Client: My target is a bacterial DUF771 domain-containing protein, and my binder is a nanobody.

Target sequence: MSQTIEINTPLQILIPSHLKVVEIEEYESLKKKDLMGKTWTMENLKDQLKTTDEDWIKEKILYPNRDILDVRNGGFVRYSKGKGNPWKFNALEMAKYLQDNWADIMSD

Starting nanobody: QVQLVESGGGLVQAGGSLRLSCTASGYISNIKNGAWYRQAPGKERELVAAILGKKFKMYADSVKGRFTISRDNTKNTVSLQMDSLKPEDTAVYYCNARIRLSGSGGTERFWGQGTQVTVSS

A model of the two together, with the target as the first chain:
């Protein structure tokens, strides 16, 4: 049989002077503002994924979901048509996508 | 052979709710992504919602905050919860999914046949 103990007394926690406590909503907002309105290139995406293999990025992330990710369909990726038409990514949306799908992207 | 079977459509009054369901059947390993599209009479088919991988969700601006896409990997099902329905949501709703086939079949994209959603004022 398991037992539980409830604590009904107020607790105090000392926060060191080099740390801050913020609401989770404020923390998430600050992180989003760092990427808000920024455009990533393929080089930025390579740096974020710590890879130089552009073909891997295209085959794992970009080509399979083009019908949804393409900006012409309401997505956040401008698909390259070759020279003079470089890849562009909405930085905030791409970062969120990478975070949410990291395990699937890195698995084979 | 793989099929996507849609259910949950029907007639509902404005302000009401419906839940669409799309189940993949056949020789499949797993669903890679899922999406719901809709087409109203006289209009082009439009993306309503998508779920890419396990968690990344996208919504058309016209349904954001009212519709919720989800998936159940154990049941091979992609669902669309539609709340606060409006007459302009009236359309045929189509399920679309990229599905990894069992064995050596690879990954392919499939469409459902569509389910009618009618929202009366």
């Amino acid at each position: 049989m398991s037992q539980t103990i409830e604590i009904n007394t107020p607790l105090q926690i000392l926060i060191p002077s080099h740390l801050k406590v913020v609401e989770i909503e404020e923390y998430e907002s600050l992180k989003k503002k760092d990427l808000m309105g920024k455009t990533w290139t393929m080089e930025n995406l390579k740096d974020q994924l710590k890879t130089t293999d552009e073909d891997w990025i295209k085959e794992k992330i970009l080509y399979p979901n083009r019908d949804i990710l393409d900006v012409r369909n309401g997505g956040f990726v401008r698909y390259s048509k070759g020279k003079g038409n470089p890849w562009k990514f909405n930085a905030l949306e791409m970062a969120k996508y990478l975070q949410d799908n990291w395990a699937d992207i890195m698995s084979d | 052979q793989v099929q996507l079977v849609e259910s949950g459509g029907g007639l509902v009054q404005a302000g009401g709710s419906l839940r669409l369901s799309c189940t993949a059947s056949g020789y499949i390993s797993n669903i890679k992504n899922g999406a719901w599209y809709r087409q109203a009479p006289g209009k082009e088919r439009e993306l309503v919602a998508a779920i890419l991988g396990k968690k990344f969700k996208m919504y058309a601006d016209s349904v954001k905050g009212r519709f919720t896409i989800s998936r159940d990997n154990t049941k091979n099902t992609v669902s669309l919860q539609m709340d606060s329905l409006k007459p302009e949501d009236t359309a045929v709703y189509y399920c679309n999914a990229r599905i990894r086939l069992s064995g050596s079949g690879g990954t392919e994209r499939f469409w459902g046949q569509g389910t009618q959603v009618t929202v009366s004022s």

How does it sit?

Consultant: The structures and binding effects I describe are computed, not measured, and may be mistaken. Numbering is sequential along each chain, not by an antibody scheme.

The nanobody's CDR2 covers a largely hydrophobic patch. Its Ala50 and Met58 rest on the target's Ile68, Leu52 on Ile68, Leu69 and Tyr97, and Phe56 on Phe76, Lys96 and Tyr97. Lys55 lies against the target's Asp100. From CDR1, Asn33 hydrogen-bonds to the target's Asn65. From CDR3, Arg98 and Arg109 hydrogen-bond to the backbone of the target's Pro64, and Arg109 pairs with its Asp67.

Client: What about arginine in place of Lys54, a CDR2 residue that only grazes the target's Asn101?

Consultant: It is predicted to be tolerated, with no real change, so the start remains the working design. Arginine keeps the charge and the same faint contact.

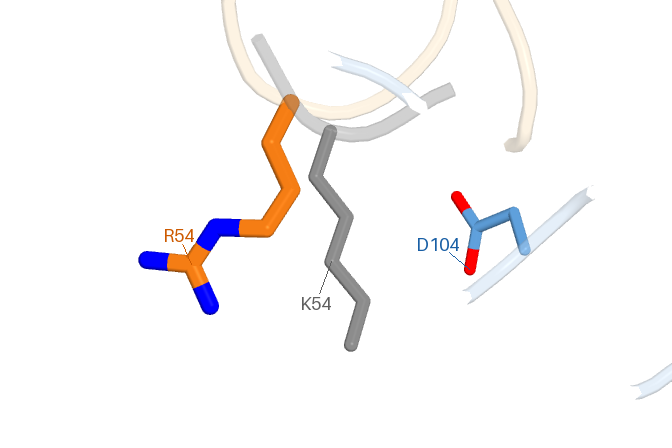
Arginine in place of Lys54 near the target's Asp104, with the old side chain gray, the new one orange and target residues blue. Here and below, any dashes link polar atoms that lie close in one sampled model; only those that persist from model to model count as bonds in the text.

Client: And valine in place of Asn33, the hydrogen-bond partner of the target's Asn65?

Consultant: That is predicted to strengthen binding, and it becomes the working design. Val33 just brushes Asn65 and Ile68, while the binder's Leu52 now leans on Asn65 and Arg98 stops packing against Pro64. A small nonpolar group may suit the edge of this patch better than an amide, which must shed water to be buried.

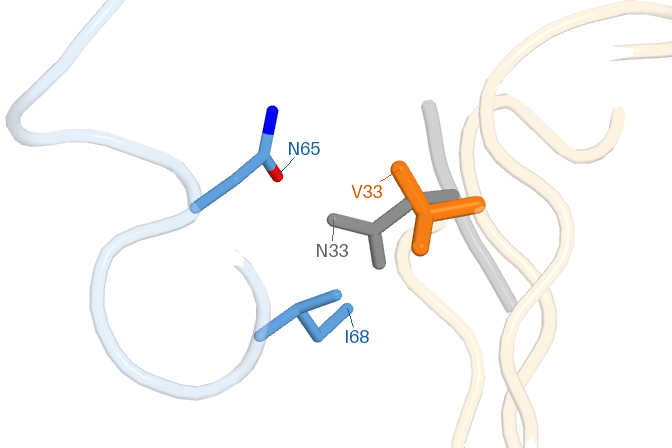
Valine in place of Asn33, with the target's Asn65 and Ile68.

Client: Arg109 has a salt bridge with the target's Asp67. Suppose histidine goes in its place?

Consultant: Predicted affinity is about the same, and the working design keeps arginine. His109 has no lasting target contact, so that bridge seems to contribute little.

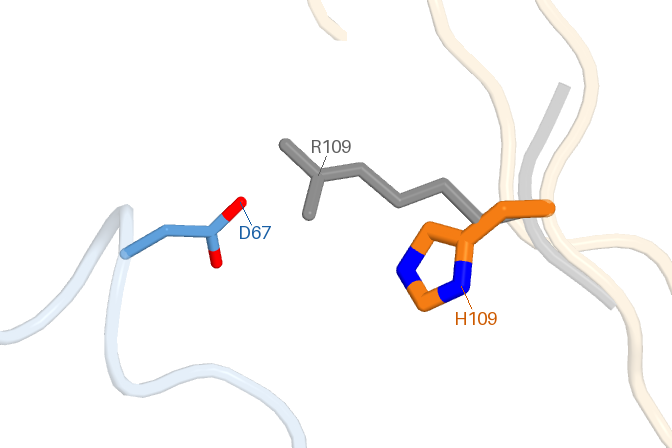
Histidine in place of Arg109, with the target's Asp67.

Client: Take valine in place of Ala35 with tyrosine in place of Leu52. Ala35, in CDR1, grazes the target's Ile68. Leu52 rests on Asn65, Ile68 and Tyr97, and its backbone hydrogen-bonds to Asn101.

Consultant: This design is far less likely to bind, by the model, and is set aside. No reliable binding pose emerges. Both side chains grow near Ile68, so crowding is plausible, but either could be responsible.

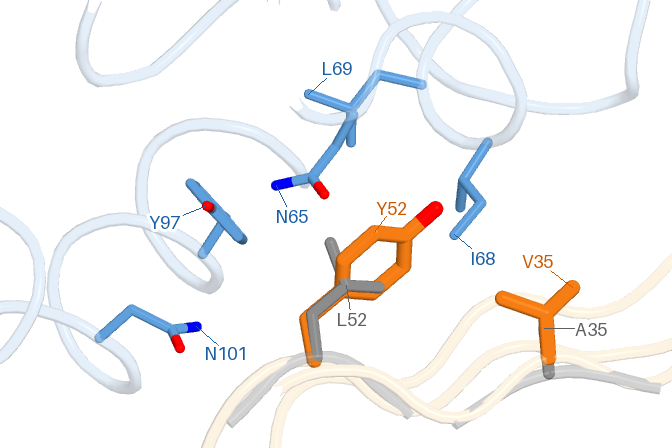
Tyrosine in place of Leu52 and valine in place of Ala35, laid onto the working design's pose with the target's Asn65, Ile68, Leu69, Tyr97 and Asn101.

Client: How about isoleucine in place of Lys55, which lies against the target's Asp100?

Consultant: It underperforms in silico, so lysine stays. Ile55 still touches Asp100, though the binder's Leu52 loses its backbone bond to Asn101. A positive side chain probably suits an acidic neighbor better than a hydrocarbon does.

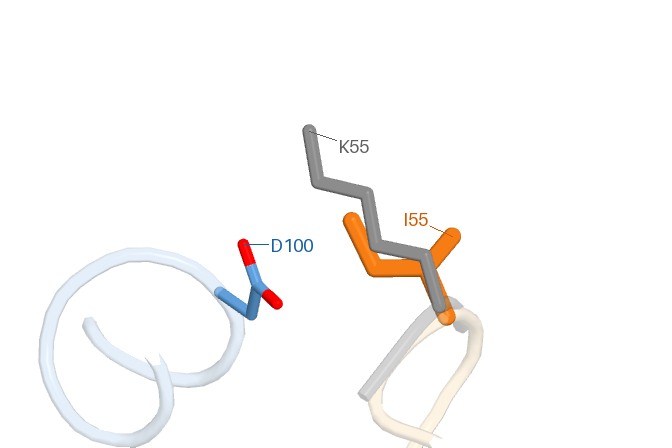
Isoleucine in place of Lys55, with the target's Asp100.

Client: What of isoleucine in place of Leu52 with valine in place of Met58? Leu52 sits as before, and Met58 spans the target's Ile68, Leu69, Gly75 and Phe76.

Consultant: Predicted affinity is much higher, making this the working design. Ile52 contacts Asn65, Ile68, Leu69 and Tyr97, without the bond to Asn101. Val58 rests only on Ile68, and the binder's framework Leu47 reaches the target's Asn73. These stiffer, beta-branched side chains may fit the patch more snugly, though I cannot divide the credit between them.

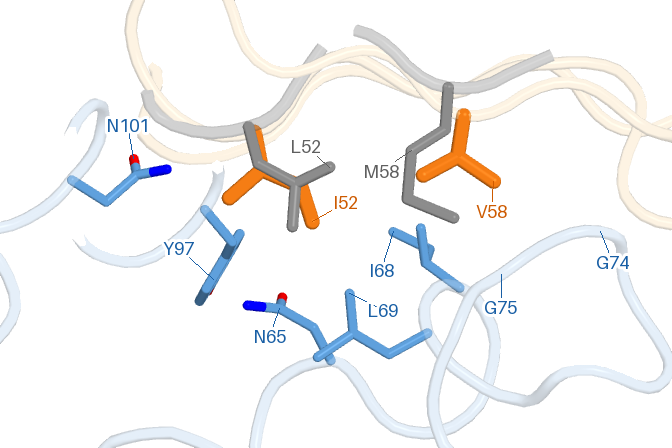
Isoleucine in place of Leu52 and valine in place of Met58, with target residues including Asn65, Ile68, Leu69 and Tyr97.

Client: Arg98 now hydrogen-bonds to the target's Asn65. What does asparagine do in its place?

Consultant: It is predicted to be severely damaging, and arginine stays. The model finds no convincing pose. Asparagine can hydrogen-bond too, but it probably lacks the reach and the charge that suit this spot near the target's Asp67.

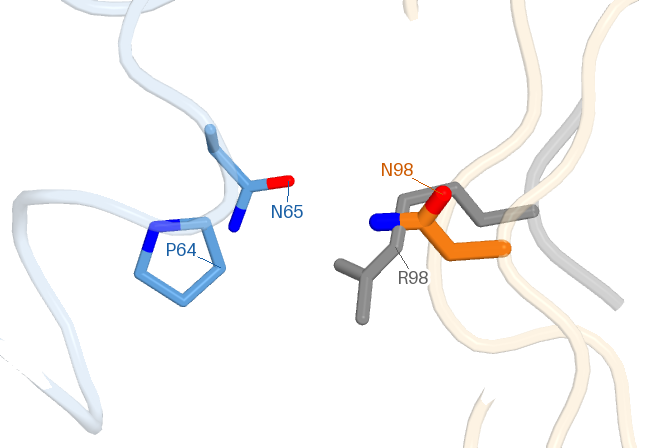
Asparagine in place of Arg98, with the target's Pro64 and Asn65.

Client: And alanine in place of Lys55 with valine in place of Arg98? The lysine now has a salt bridge to the target's Asp100, and the arginine has its bond to Asn65.

Consultant: The pair is predicted to weaken binding greatly and is dropped. The complex has no dependable pose. Two positive charges vanish opposite an acidic surface, and either loss could matter.

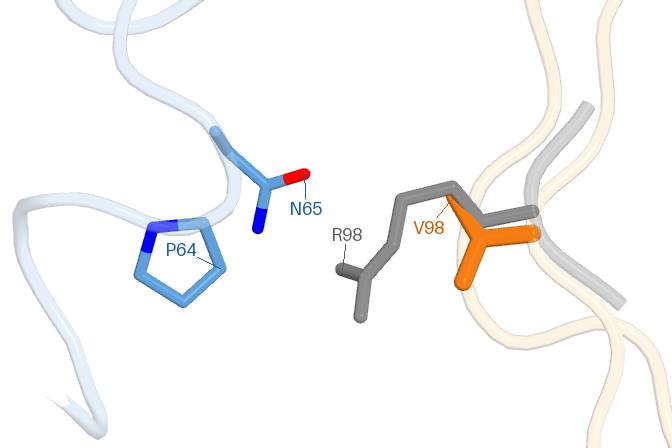
Valine in place of Arg98, with the target's Pro64 and Asn65.

Client: Consider tyrosine in place of Arg98 with lysine in place of Arg109, the partners of the target's Asn65 and Asp67 respectively.

Consultant: That underperforms badly in silico, leaving the working design unchanged. Again the pose is uncertain. Since position 109 accepted histidine earlier, I suspect the loss of Arg98, although this pair cannot prove it.

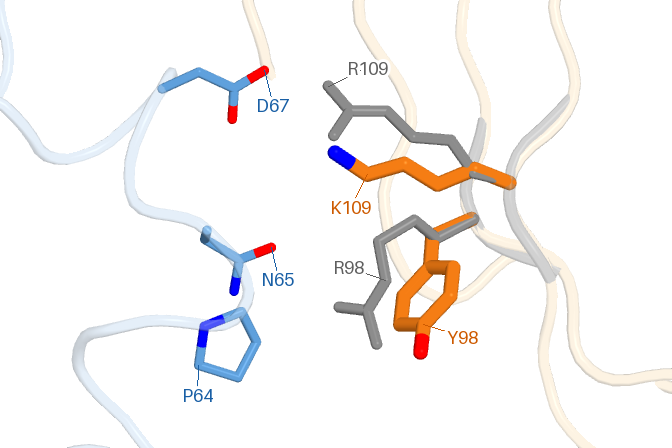
Tyrosine in place of Arg98 and lysine in place of Arg109, laid onto the working design's pose with the target's Pro64, Asn65 and Asp67.

Client: Gly53, in CDR2, makes a glancing contact with the target's Asn101. What about aspartate in its place?

Consultant: By the model, the design is much less likely to bind, so glycine remains. No trustworthy pose appears. Aspartate may be repelled by the target's nearby Asp100, or the loop may need glycine's small size and flexibility.

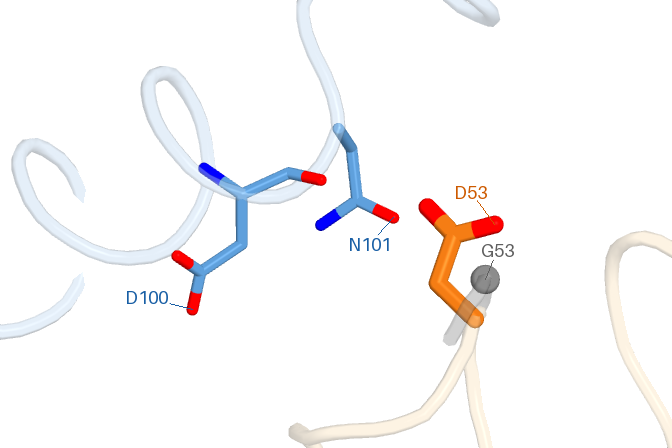
Aspartate in place of Gly53, with the target's Asp100 and Asn101.

Client: And methionine in place of Gly34, a CDR1 residue with no regular target contact?

Consultant: It outperforms the working design in silico and takes over that role. Met34 makes no regular contact either. However, the binder's Arg98 now lies against Ile68, and its Arg100 hydrogen-bonds to the backbone of the target's Asp108. Leu47 leaves Asn73, and Ile52 leaves Asn65. The effect looks indirect, perhaps from filling space inside the nanobody and steadying its loops.

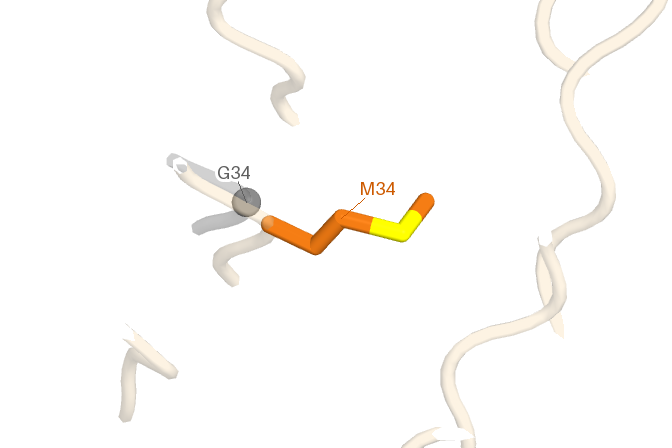
Methionine in place of Gly34, with no target residue close enough to be drawn.

Client: Lys32, in CDR1, lies against the target's Asp104 and forms a salt bridge with it. What happens with leucine in its place?

Consultant: Predicted affinity is lower, and lysine is kept. Leu32 has no stable hold on the target. The binder's Ile52 regains Asn65, but Arg98 loses Ile68 and a salt bridge to Asp67, and Arg100 loses Asp108. Lysine's pairing with Asp104 may help seat the neighboring loops.

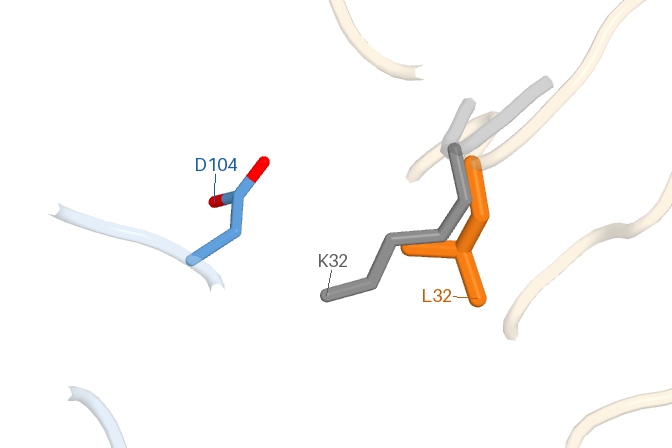
Leucine in place of Lys32, with the target's Asp104.

Client: How does proline fare in place of Val58, which rests on the target's Ile68?

Consultant: This replacement is predicted to be highly damaging, so valine stays. Pro58 touches Ile68 and Gly74. The binder's Phe56 trades Lys96 for Leu69, and Arg98 loses Asp67 and Ile68. Proline has no backbone amide hydrogen and may distort the strand leaving CDR2.

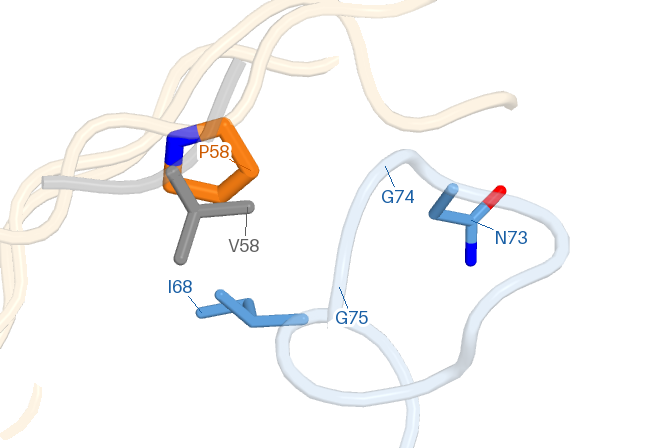
Proline in place of Val58, with the target's Ile68, Asn73, Gly74 and Gly75.

Client: And phenylalanine in place of Tyr59, the CDR2 residue that skims the target's Asn73 and Gly74?

Consultant: It is predicted to be tolerated, with no clear gain, and the working design keeps tyrosine. Phe59 skims the same residues, though the binder's Arg100 loses its bond to Asp108. The hydroxyl appears dispensable.

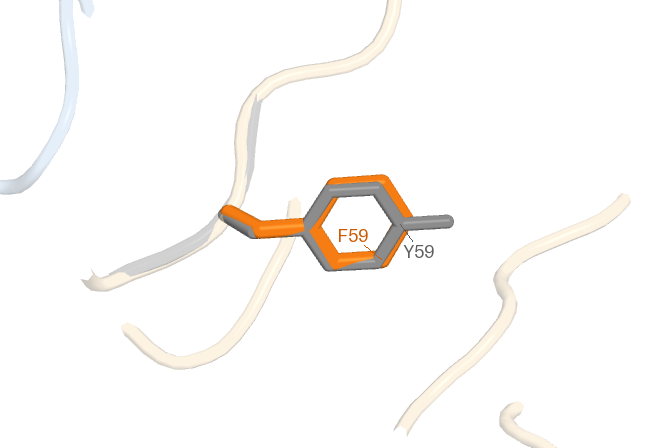
Phenylalanine in place of Tyr59, with no target residue close enough to be drawn.

Client: What about alanine in place of Val58, at that contact with the target's Ile68?

Consultant: It is predicted to weaken binding sharply and is not kept. Ala58 hardly reaches Ile68. Despite added contacts with the target's Asn65 and Pro64, the binder's Ile52 loses Leu69, Lys32 stops packing against Asp104, and Arg98 loses its bridge to Asp67. A lone methyl probably leaves a gap that loosens the interface.

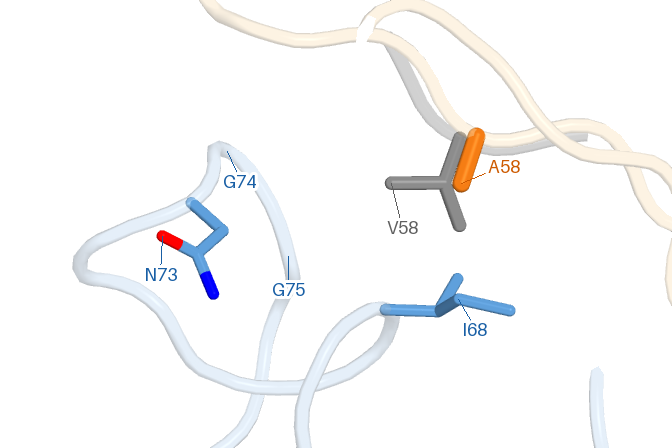
Alanine in place of Val58, with the target's Ile68, Asn73, Gly74 and Gly75.

Client: Take leucine in place of Val33 with tyrosine in place of Lys55. The valine brushes the target's Asn65 and Ile68, and the lysine pairs with Asp100.

Consultant: Predicted affinity is far lower, so neither is carried forward. Leu33 presses on Ile68 while the binder's Arg98 leaves it, and Tyr55 only grazes Asp100, without a salt bridge. Leucine may displace the arginine, and the missing charge may hurt, but the effects cannot be separated.

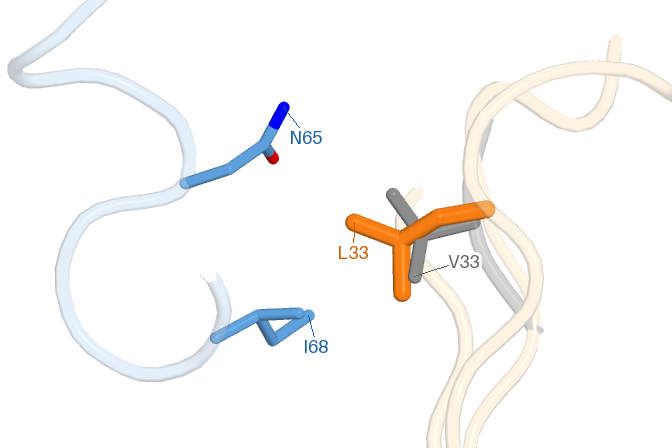
Leucine in place of Val33, with the target's Asn65 and Ile68.

Client: And arginine in place of Lys32 with phenylalanine in place of Val58, the partners of the target's Asp104 and Ile68?

Consultant: The combination falls far short of the working design in silico and is set aside. Arg32 scarcely meets Asp104, while Phe58 touches Ile68 and Gly74. The binder's Lys55 loses its bridge to Asp100, and Arg98 leaves Ile68. The ring may be too bulky, or arginine may fit poorly despite its charge.

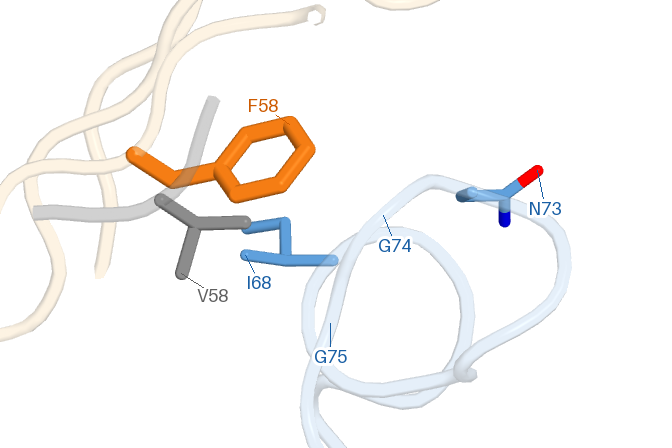
Phenylalanine in place of Val58, with the target's Ile68, Asn73, Gly74 and Gly75.

Client: Which design comes out best?

Consultant: The one with valine in place of Asn33, methionine in place of Gly34, isoleucine in place of Leu52 and valine in place of Met58. By the model, it is far more likely to bind than the start, and its interface is confidently predicted.

Final nanobody: QVQLVESGGGLVQAGGSLRLSCTASGYISNIKVMAWYRQAPGKERELVAAIIGKKFKVYADSVKGRFTISRDNTKNTVSLQMDSLKPEDTAVYYCNARIRLSGSGGTERFWGQGTQVTVSS

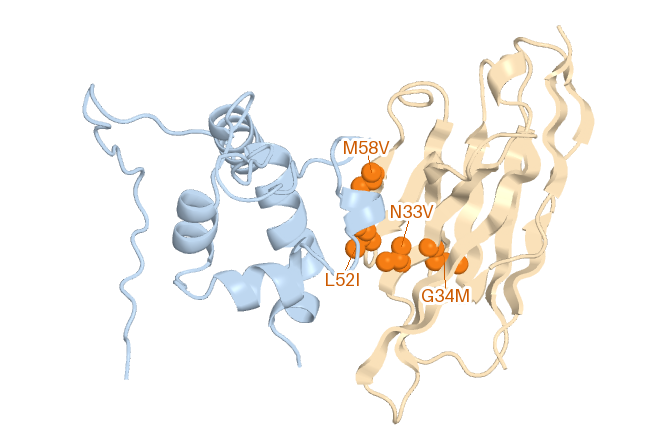
The whole final complex, with the target pale blue, the binder pale orange and the side chains that differ from the start as orange spheres.

Client: So what does this target want from a binder?

Consultant: The predictions favor close nonpolar packing on the target's Ile68, Leu69, Phe76 and Tyr97. The binder's Ile52, Phe56 and Val58 supply it, helped by Leu47 and Ala50. Compact branched side chains suit positions 33, 52 and 58, and methionine at 34 seems to help indirectly.

Around that patch, they favor positive charges facing the target's aspartates: the binder's Lys32 at Asp104, Lys55 at Asp100, and especially Arg98 at Asp67 and Asn65. Positions 54, 59 and 109 accept the replacements tried.

They argue against replacing Arg98, removing the charge at 32 or 55, and putting aspartate at 53 or proline or alanine at 58. Added bulk around the target's Ile68 also looks risky, though that evidence comes only from paired replacements.